Fitting a nanobody to a hemerythrin-like helical surface

How does a binder cover an oily patch ringed by charges? The target, a hemerythrin-like domain-containing protein from Halieaceae, presents exposed methionine and aromatic side chains on a helix, with acidic and basic groups nearby. Burying the former is generally favorable, while burying the latter without a partner is costly. All structures and binding changes here are computed by a model, not measured.

Target sequence: MSIARGTATVNGTAVRPSSSQLIWQETQHQRLFELLDALAGEAELGEVLTELHRYAEEHFALEEAYMEALAFPERAPHCRAHEKFRAQLAEIDASNISDSAVREMTAMFLREWLTRHIYGIDKTLEAFILASDLK

Starting nanobody: QVKLQESGGGLVQPGESLTLSCAVSVRDFSRYYFGWYRQAPGKQREMVASINPDGMTIYLDSVKGRFTVSRDNTKNTVKLQMNSLKPEDTAIYYCNAFPLRSSSNGSYWGQGTQVTVSS

Here is the predicted structure of the unmutated complex.
Amino acid sequence: MSIARGTATVNGTAVRPSSSQLIWQETQHQRLFELLDALAGEAELGEVLTELHRYAEEHFALEEAYMEALAFPERAPHCRAHEKFRAQLAEIDASNISDSAVREMTAMFLREWLTRHIYGIDKTLEAFILASDLK
Amino acid sequence: QVKLQESGGGLVQPGESLTLSCAVSVRDFSRYYFGWYRQAPGKQREMVASINPDGMTIYLDSVKGRFTVSRDNTKNTVKLQMNSLKPEDTAIYYCNAFPLRSSSNGSYWGQGTQVTVSS
Repeated sequence: MSIARGTATVNGTAVRPSSSQLIWQETQHQRLFELLDALAGEAELGEVLTELHRYAEEHFALEEAYMEALAFPERAPHCRAHEKFRAQLAEIDASNISDSAVREMTAMFLREWLTRHIYGIDKTLEAFILASDLK
Repeated sequence: QVKLQESGGGLVQPGESLTLSCAVSVRDFSRYYFGWYRQAPGKQREMVASINPDGMTIYLDSVKGRFTVSRDNTKNTVKLQMNSLKPEDTAIYYCNAFPLRSSSNGSYWGQGTQVTVSS
């Protein structure tokens, strides 16, 4: 488990701390972690990668729409973080990660990035949205 | 071709420290992911620490705070500083590398170095 992840396990299932008071953000963060866990496991690789690309884009696009609508002061560096993750996902090749060790390593680093992002700079965005009328 | 050679293992008492080193012979060292894995007799190999090209590190929970992985892109070495060693840390330690973004498939392993912490 990553250093930024305070995960508790119940009956072999990871129980992650709440990431956001915004229902939509919490729900989307949970789904992203589920997809990364599936990437590390035995799930069909092509399906997991397709869903991961689609859902990460949906999540980032929604956050970026909020940042633009609210004139979020940290929008530029936050969008740059999203672009870095998008680029990392685009470099994932199913033929390069089919080996179980590579698949596990890939998932571990993506999960670590996501953890640092959502429990880090996403908290500032969350607070800004909660203080607004667009929540 | 990628070649990995571990060194620095040995016999120590509980509470002591060791530094493992992995000499890596590869052209684009800075673009590789590296990991330290260990395998105790009768147990499955487990990841202990890993480091990506950007310097992000990941640790097994039981070694977090005691072990530190680092890389030196000028000397092509990966190191594992192991502090506060415990008998349960006894294992063969392996250096591992893989190039997620290269045309090479799979990962590369060293032959391992033995770490023994007396009980």

Numbering is sequential along each chain, not an antibody scheme. Swaps are always in the binder, and each candidate is compared with the parent sequence, the best design so far.

Asn52Phe, in the CDR2 loop, sharply reduces predicted binding. The asparagine rests against the target's Phe109, and with phenylalanine the model finds no reliable placement for the binder. There may be too little room for a second ring.

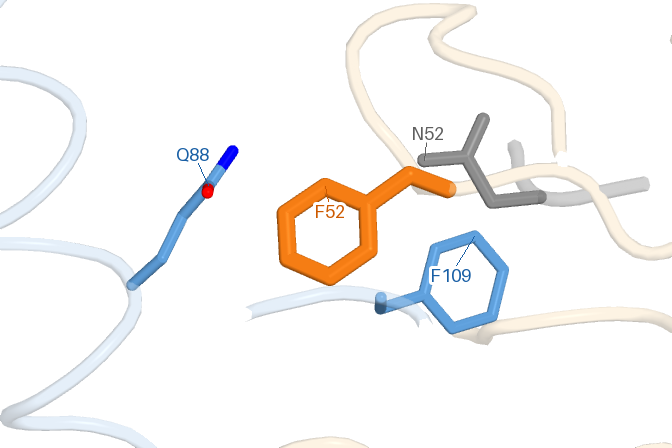
Asn52Phe near target Gln88 and Phe109, with the old side chain gray, the new one orange and target residues blue. These views use one predicted model apiece and draw its polar contacts as dashes; the description keeps to bonds found in a majority of the models.

Ser50Phe+Ile51Gln in CDR2, joined by Phe98Trp in CDR3, underperforms badly in silico. In the parent sequence, Ser50 meets target Phe109, Ile51 only grazes it, and Phe98 covers target Val102 and Met105. No convincing complex emerges, so the loss cannot be traced to one swap.

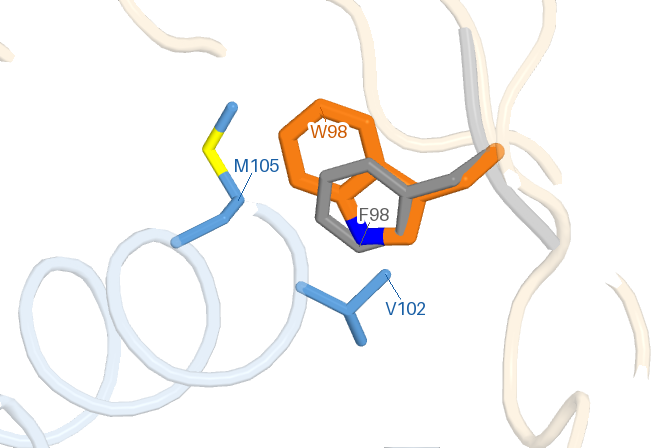
Phe98Trp, overlaid on the earlier pose, near target Val102 and Met105.

With Ser102Gln in CDR3, predicted binding is essentially unchanged. Both side chains merely brush the target's Asn96, so the longer amide appears to gain nothing. The parent sequence stays.

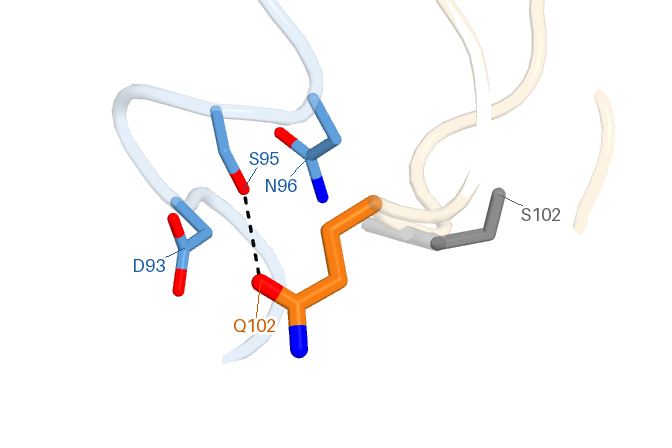
Ser102Gln near target Asp93, Ser95 and Asn96, with the old binder overlaid on the new pose.

Tyr33Trp+Met56Phe+Ser107His, spanning all three CDRs, is less likely to bind, by the model. Position 33 keeps target Phe109 but loses Met105. Phe56 meets the same target residues as the methionine: Phe109, Glu112, Trp113 and Arg116. Position 107 goes from skimming target Asp99 to lying against Val102. This mix of gains and losses does not identify the cause.

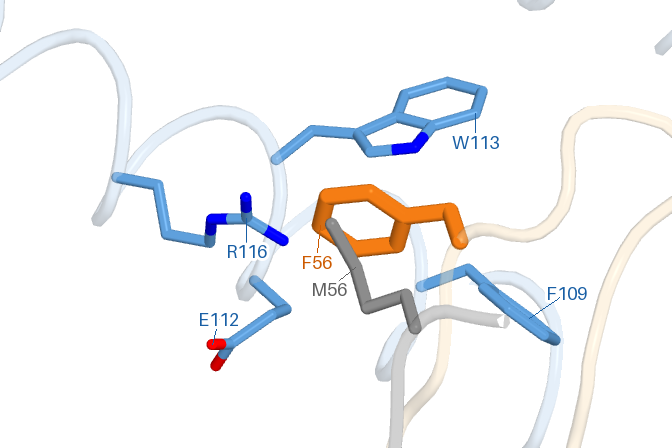
Met56Phe among target Phe109, Glu112, Trp113 and Arg116.

For Met56Lys+Phe98Ile+Arg101Lys, predicted binding falls steeply, and no dependable pose remains. The swaps put a charge where Met56 meets target aromatics, shrink the ring covering target Val102 and Met105, and alter the CDR3 arginine that forms a salt bridge with target Glu91. Any of these could matter.

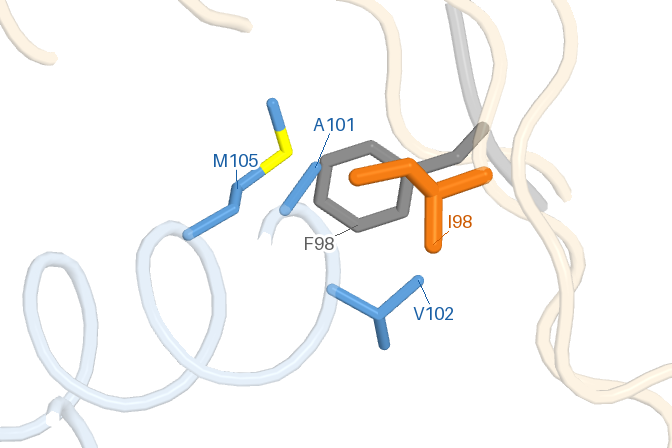
Phe98Ile near target Ala101, Val102 and Met105.

Tyr33Thr, in CDR1, performs about like the parent sequence in silico and is not kept. Threonine still reaches target Met105 and Phe109. The binder shifts, bringing its Tyr37 to target Ala101, Ile58 to target Met105, and Phe98 to target Asn96, which may make up for the missing ring.

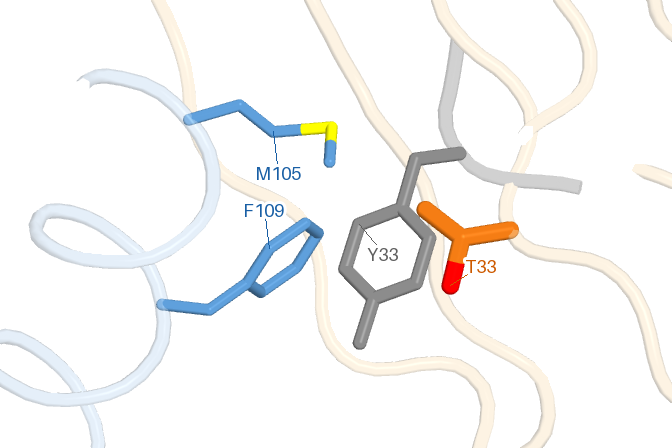
Tyr33Thr beside target Met105 and Phe109.

Ser50Tyr+Asn96Leu+Ser107His improves predicted binding. Where serine met only target Phe109, Tyr50 spreads across Met105, Met108 and Phe109 and hydrogen-bonds to Glu104. In CDR3, Leu96 nestles against target Met105, which asparagine hardly reached, and His107 contacts target Asp99 and Val102, hydrogen-bonding to the aspartate. As the pose adjusts, framework Tyr37 gains target Ala101 and a hydrogen bond to Glu104, and Phe98 reaches target Asn96. Covering oily surface while pairing nearby acids plausibly explains the gain, though no swap can take sole credit. All three enter the parent sequence.

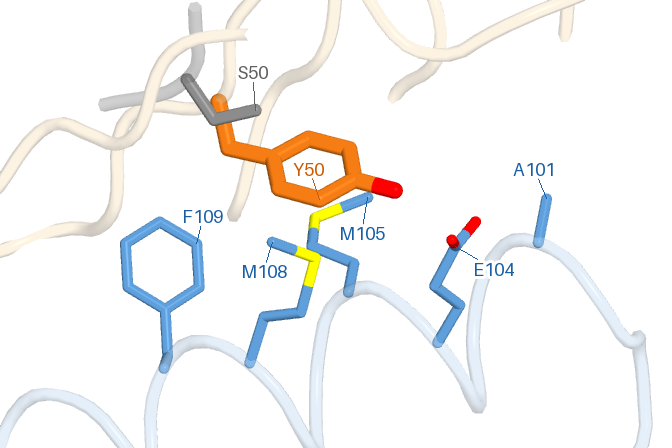
Ser50Tyr near target Ala101, Glu104, Met105, Met108 and Phe109.

Ile51Thr+Asn52Ile+Asp54Ser, all in CDR2, is far less likely to bind, by the model, which cannot place it with confidence. Replacing Asp54 removes a salt bridge to target Lys84, while branched isoleucine may crowd target Phe109. Ile51 has little contact to lose, but could help support the loop.

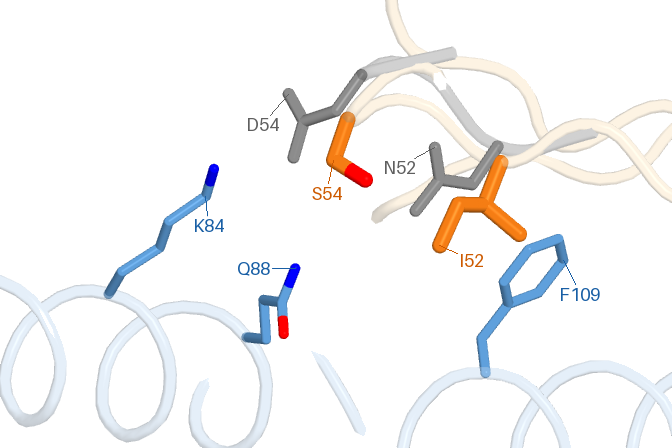
Asn52Ile+Asp54Ser, overlaid on the earlier pose, near target Lys84, Gln88 and Phe109.

Tyr50Glu+Ile58Lys+Leu100Thr greatly reduces predicted binding and yields no credible pose. Glutamate replaces the tyrosine bonded to target Glu104, potentially setting acid against acid. In CDR2, Ile58 gives way to a charge beside target Met108 and Phe109, and in CDR3, Leu100 gives way to a smaller polar group beside target Ile92. Each could weaken hydrophobic packing.

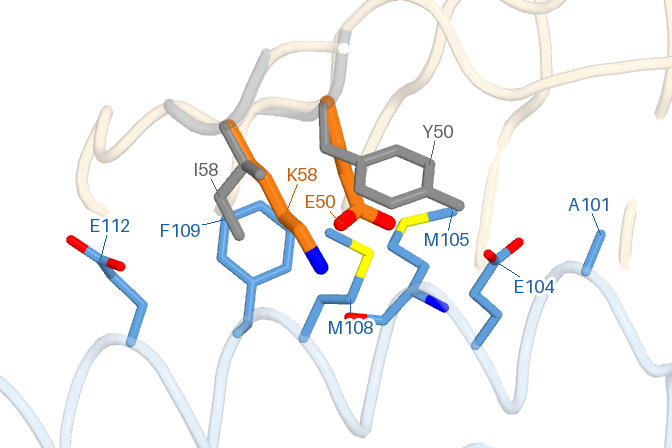
Tyr50Glu+Ile58Lys, overlaid on the earlier pose, near target Glu104, Met105, Met108, Phe109 and Glu112.

Tyr33Ile+Asn52Tyr+Met56Lys also underperforms by a wide margin in silico, leaving the pose uncertain. All three original residues touch target Phe109. The bulk at 52 recalls Asn52Phe and is a reasonable suspect, but the other swaps may contribute.

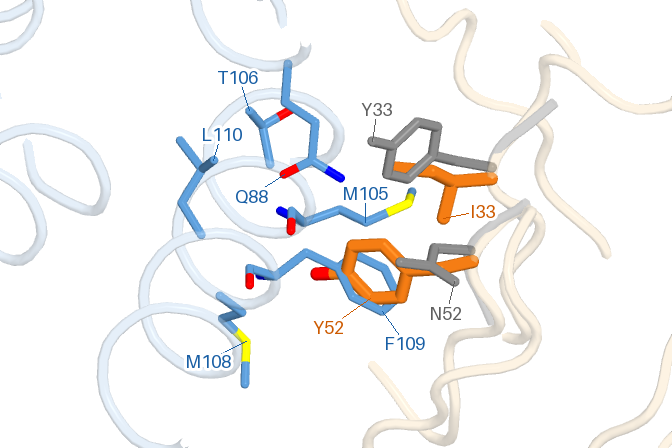
Asn52Tyr+Tyr33Ile, overlaid on the earlier pose, near target Met105, Thr106, Met108 and Phe109.

Met56Phe alone reduces predicted binding. The ring keeps methionine's contacts with target Phe109, Glu112 and Arg116, yet the binder's Tyr50 loses its hydrogen bond to target Glu104. A rigid ring may fit less comfortably than a flexible chain and disturb the rest of CDR2.

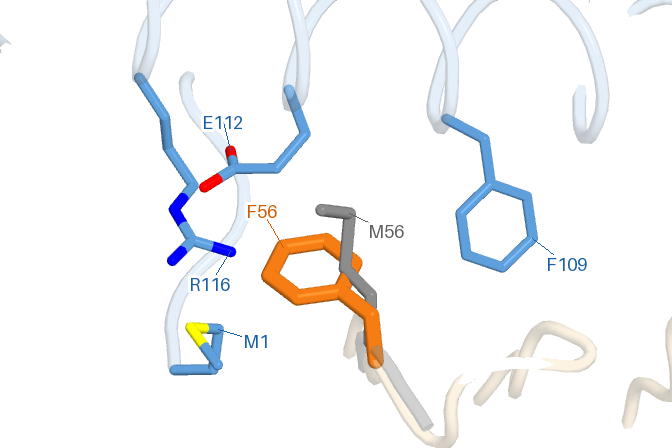
Met56Phe near target Phe109, Glu112 and Arg116.

Tyr50Asp+Phe98Arg+Asn105Ser brings a large drop in predicted binding, with no trustworthy complex. Charges replace both the Tyr50 ring and the Phe98 ring, which lies on target Asn96, Ile97 and Val102. Those losses seem likelier causes than the swap at CDR3's Asn105, which only skirts target Ser95 and Asn96.

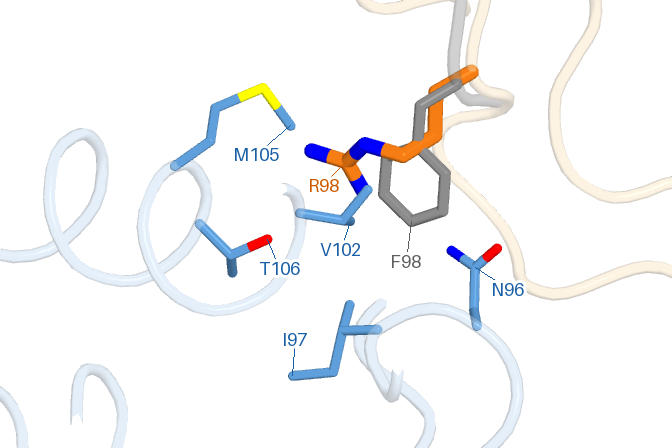
Phe98Arg near target Asn96, Ile97, Val102 and Met105.

Tyr33Arg makes binding much less likely, by the model, and no reliable pose is found. Tyrosine lies against target Met105 and Phe109, which offer no countercharge for arginine. Since threonine was tolerated earlier, the trouble is probably the long, charged side chain more than the lost ring.

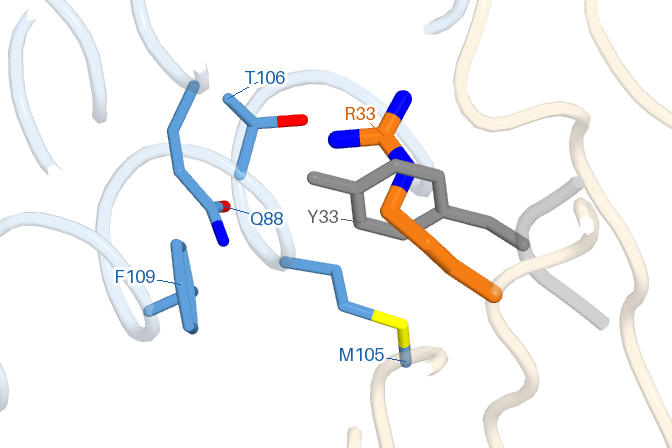
Tyr33Arg near target Gln88, Met105, Thr106 and Phe109.

Tyr33Trp outperforms the parent sequence in silico and is carried forward. The broader ring retains target Met105 and Phe109 and adds Thr106, apparently covering the helix more fully. Elsewhere, the binder's Met56 regains target Trp113 and its Ser102 hydrogen-bonds to target Glu91. This swap appeared earlier in an underperforming candidate, where the accompanying Met56Phe or the different parent sequence may have masked its value.

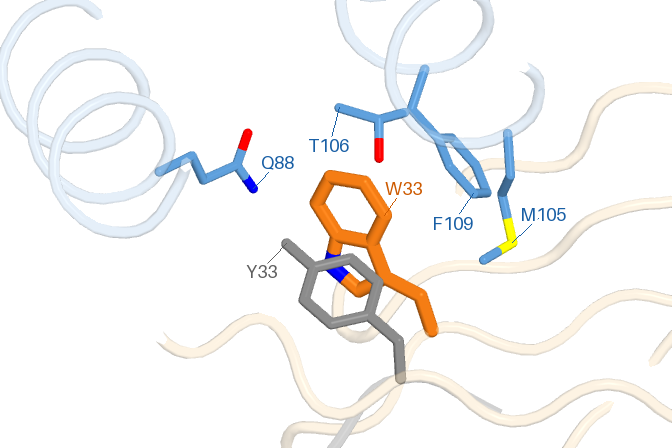
Tyr33Trp near target Gln88, Met105, Thr106 and Phe109.

With Phe98Pro, predicted binding is strongly reduced. Proline keeps target Val102 and Met105 but loses Asn96 and Ile97, and the binder shifts. Its Tyr37 and Tyr50 lose their hydrogen bonds to target Glu104, and its Leu100 leaves target Ile92. New contacts, including a salt bridge from binder Arg31 to target Glu91 and a hydrogen bond from binder Arg101 to the backbone of target Ala90, do not compensate. Proline's small size and constrained backbone may unseat CDR3.

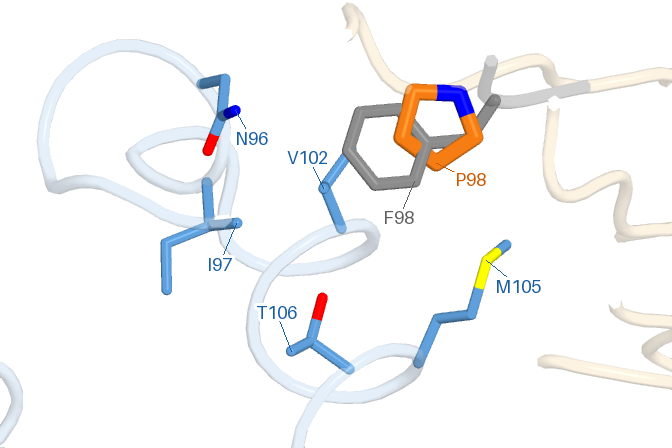
Phe98Pro near target Asn96, Ile97, Val102 and Met105.

The best design overall carries Tyr33Trp+Ser50Tyr+Asn96Leu+Ser107His. It far outperforms the starting nanobody in silico, although the model is only moderately confident of its interface.

Final sequence: QVKLQESGGGLVQPGESLTLSCAVSVRDFSRYWFGWYRQAPGKQREMVAYINPDGMTIYLDSVKGRFTVSRDNTKNTVKLQMNSLKPEDTAIYYCLAFPLRSSSNGHYWGQGTQVTVSS

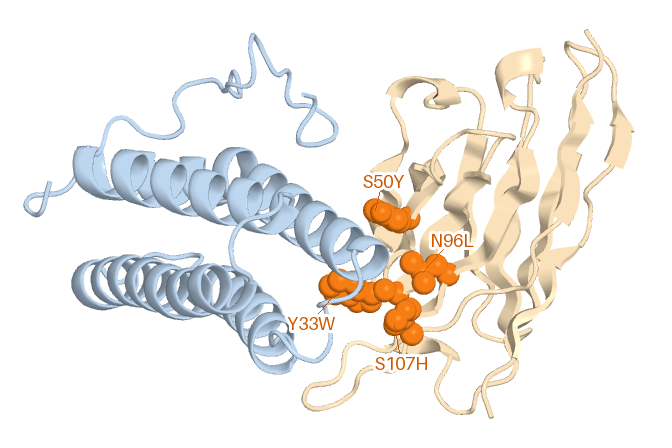
The final complex, with the target pale blue, the binder pale orange and side chains that differ from the start shown as orange spheres.

The predictions favor broad, uncharged coverage of the target's Val102, Met105, Met108 and Phe109. On the binder, that means tryptophan at 33, tyrosine at 50 and phenylalanine at 98, supported by aliphatic Leu96 and Ile58 and flexible Met56. Around this core, the favored design supplies polar partners: Tyr37 and Tyr50 for target Glu104, His107 for target Asp99, Ser102 for target Glu91, and Asp54 for target Lys84. Support for positions 50, 54, 58, 96 and 107 comes only from combined swaps.

The predictions disfavor bulk at binder position 52, phenylalanine at 56, proline at 98 and arginine at 33, and every candidate placing a charge at 50, 56, 58 or 98 fares poorly. They favor larger side chains only where there appears to be room, with the hydrogen bonds to target Glu104 preserved.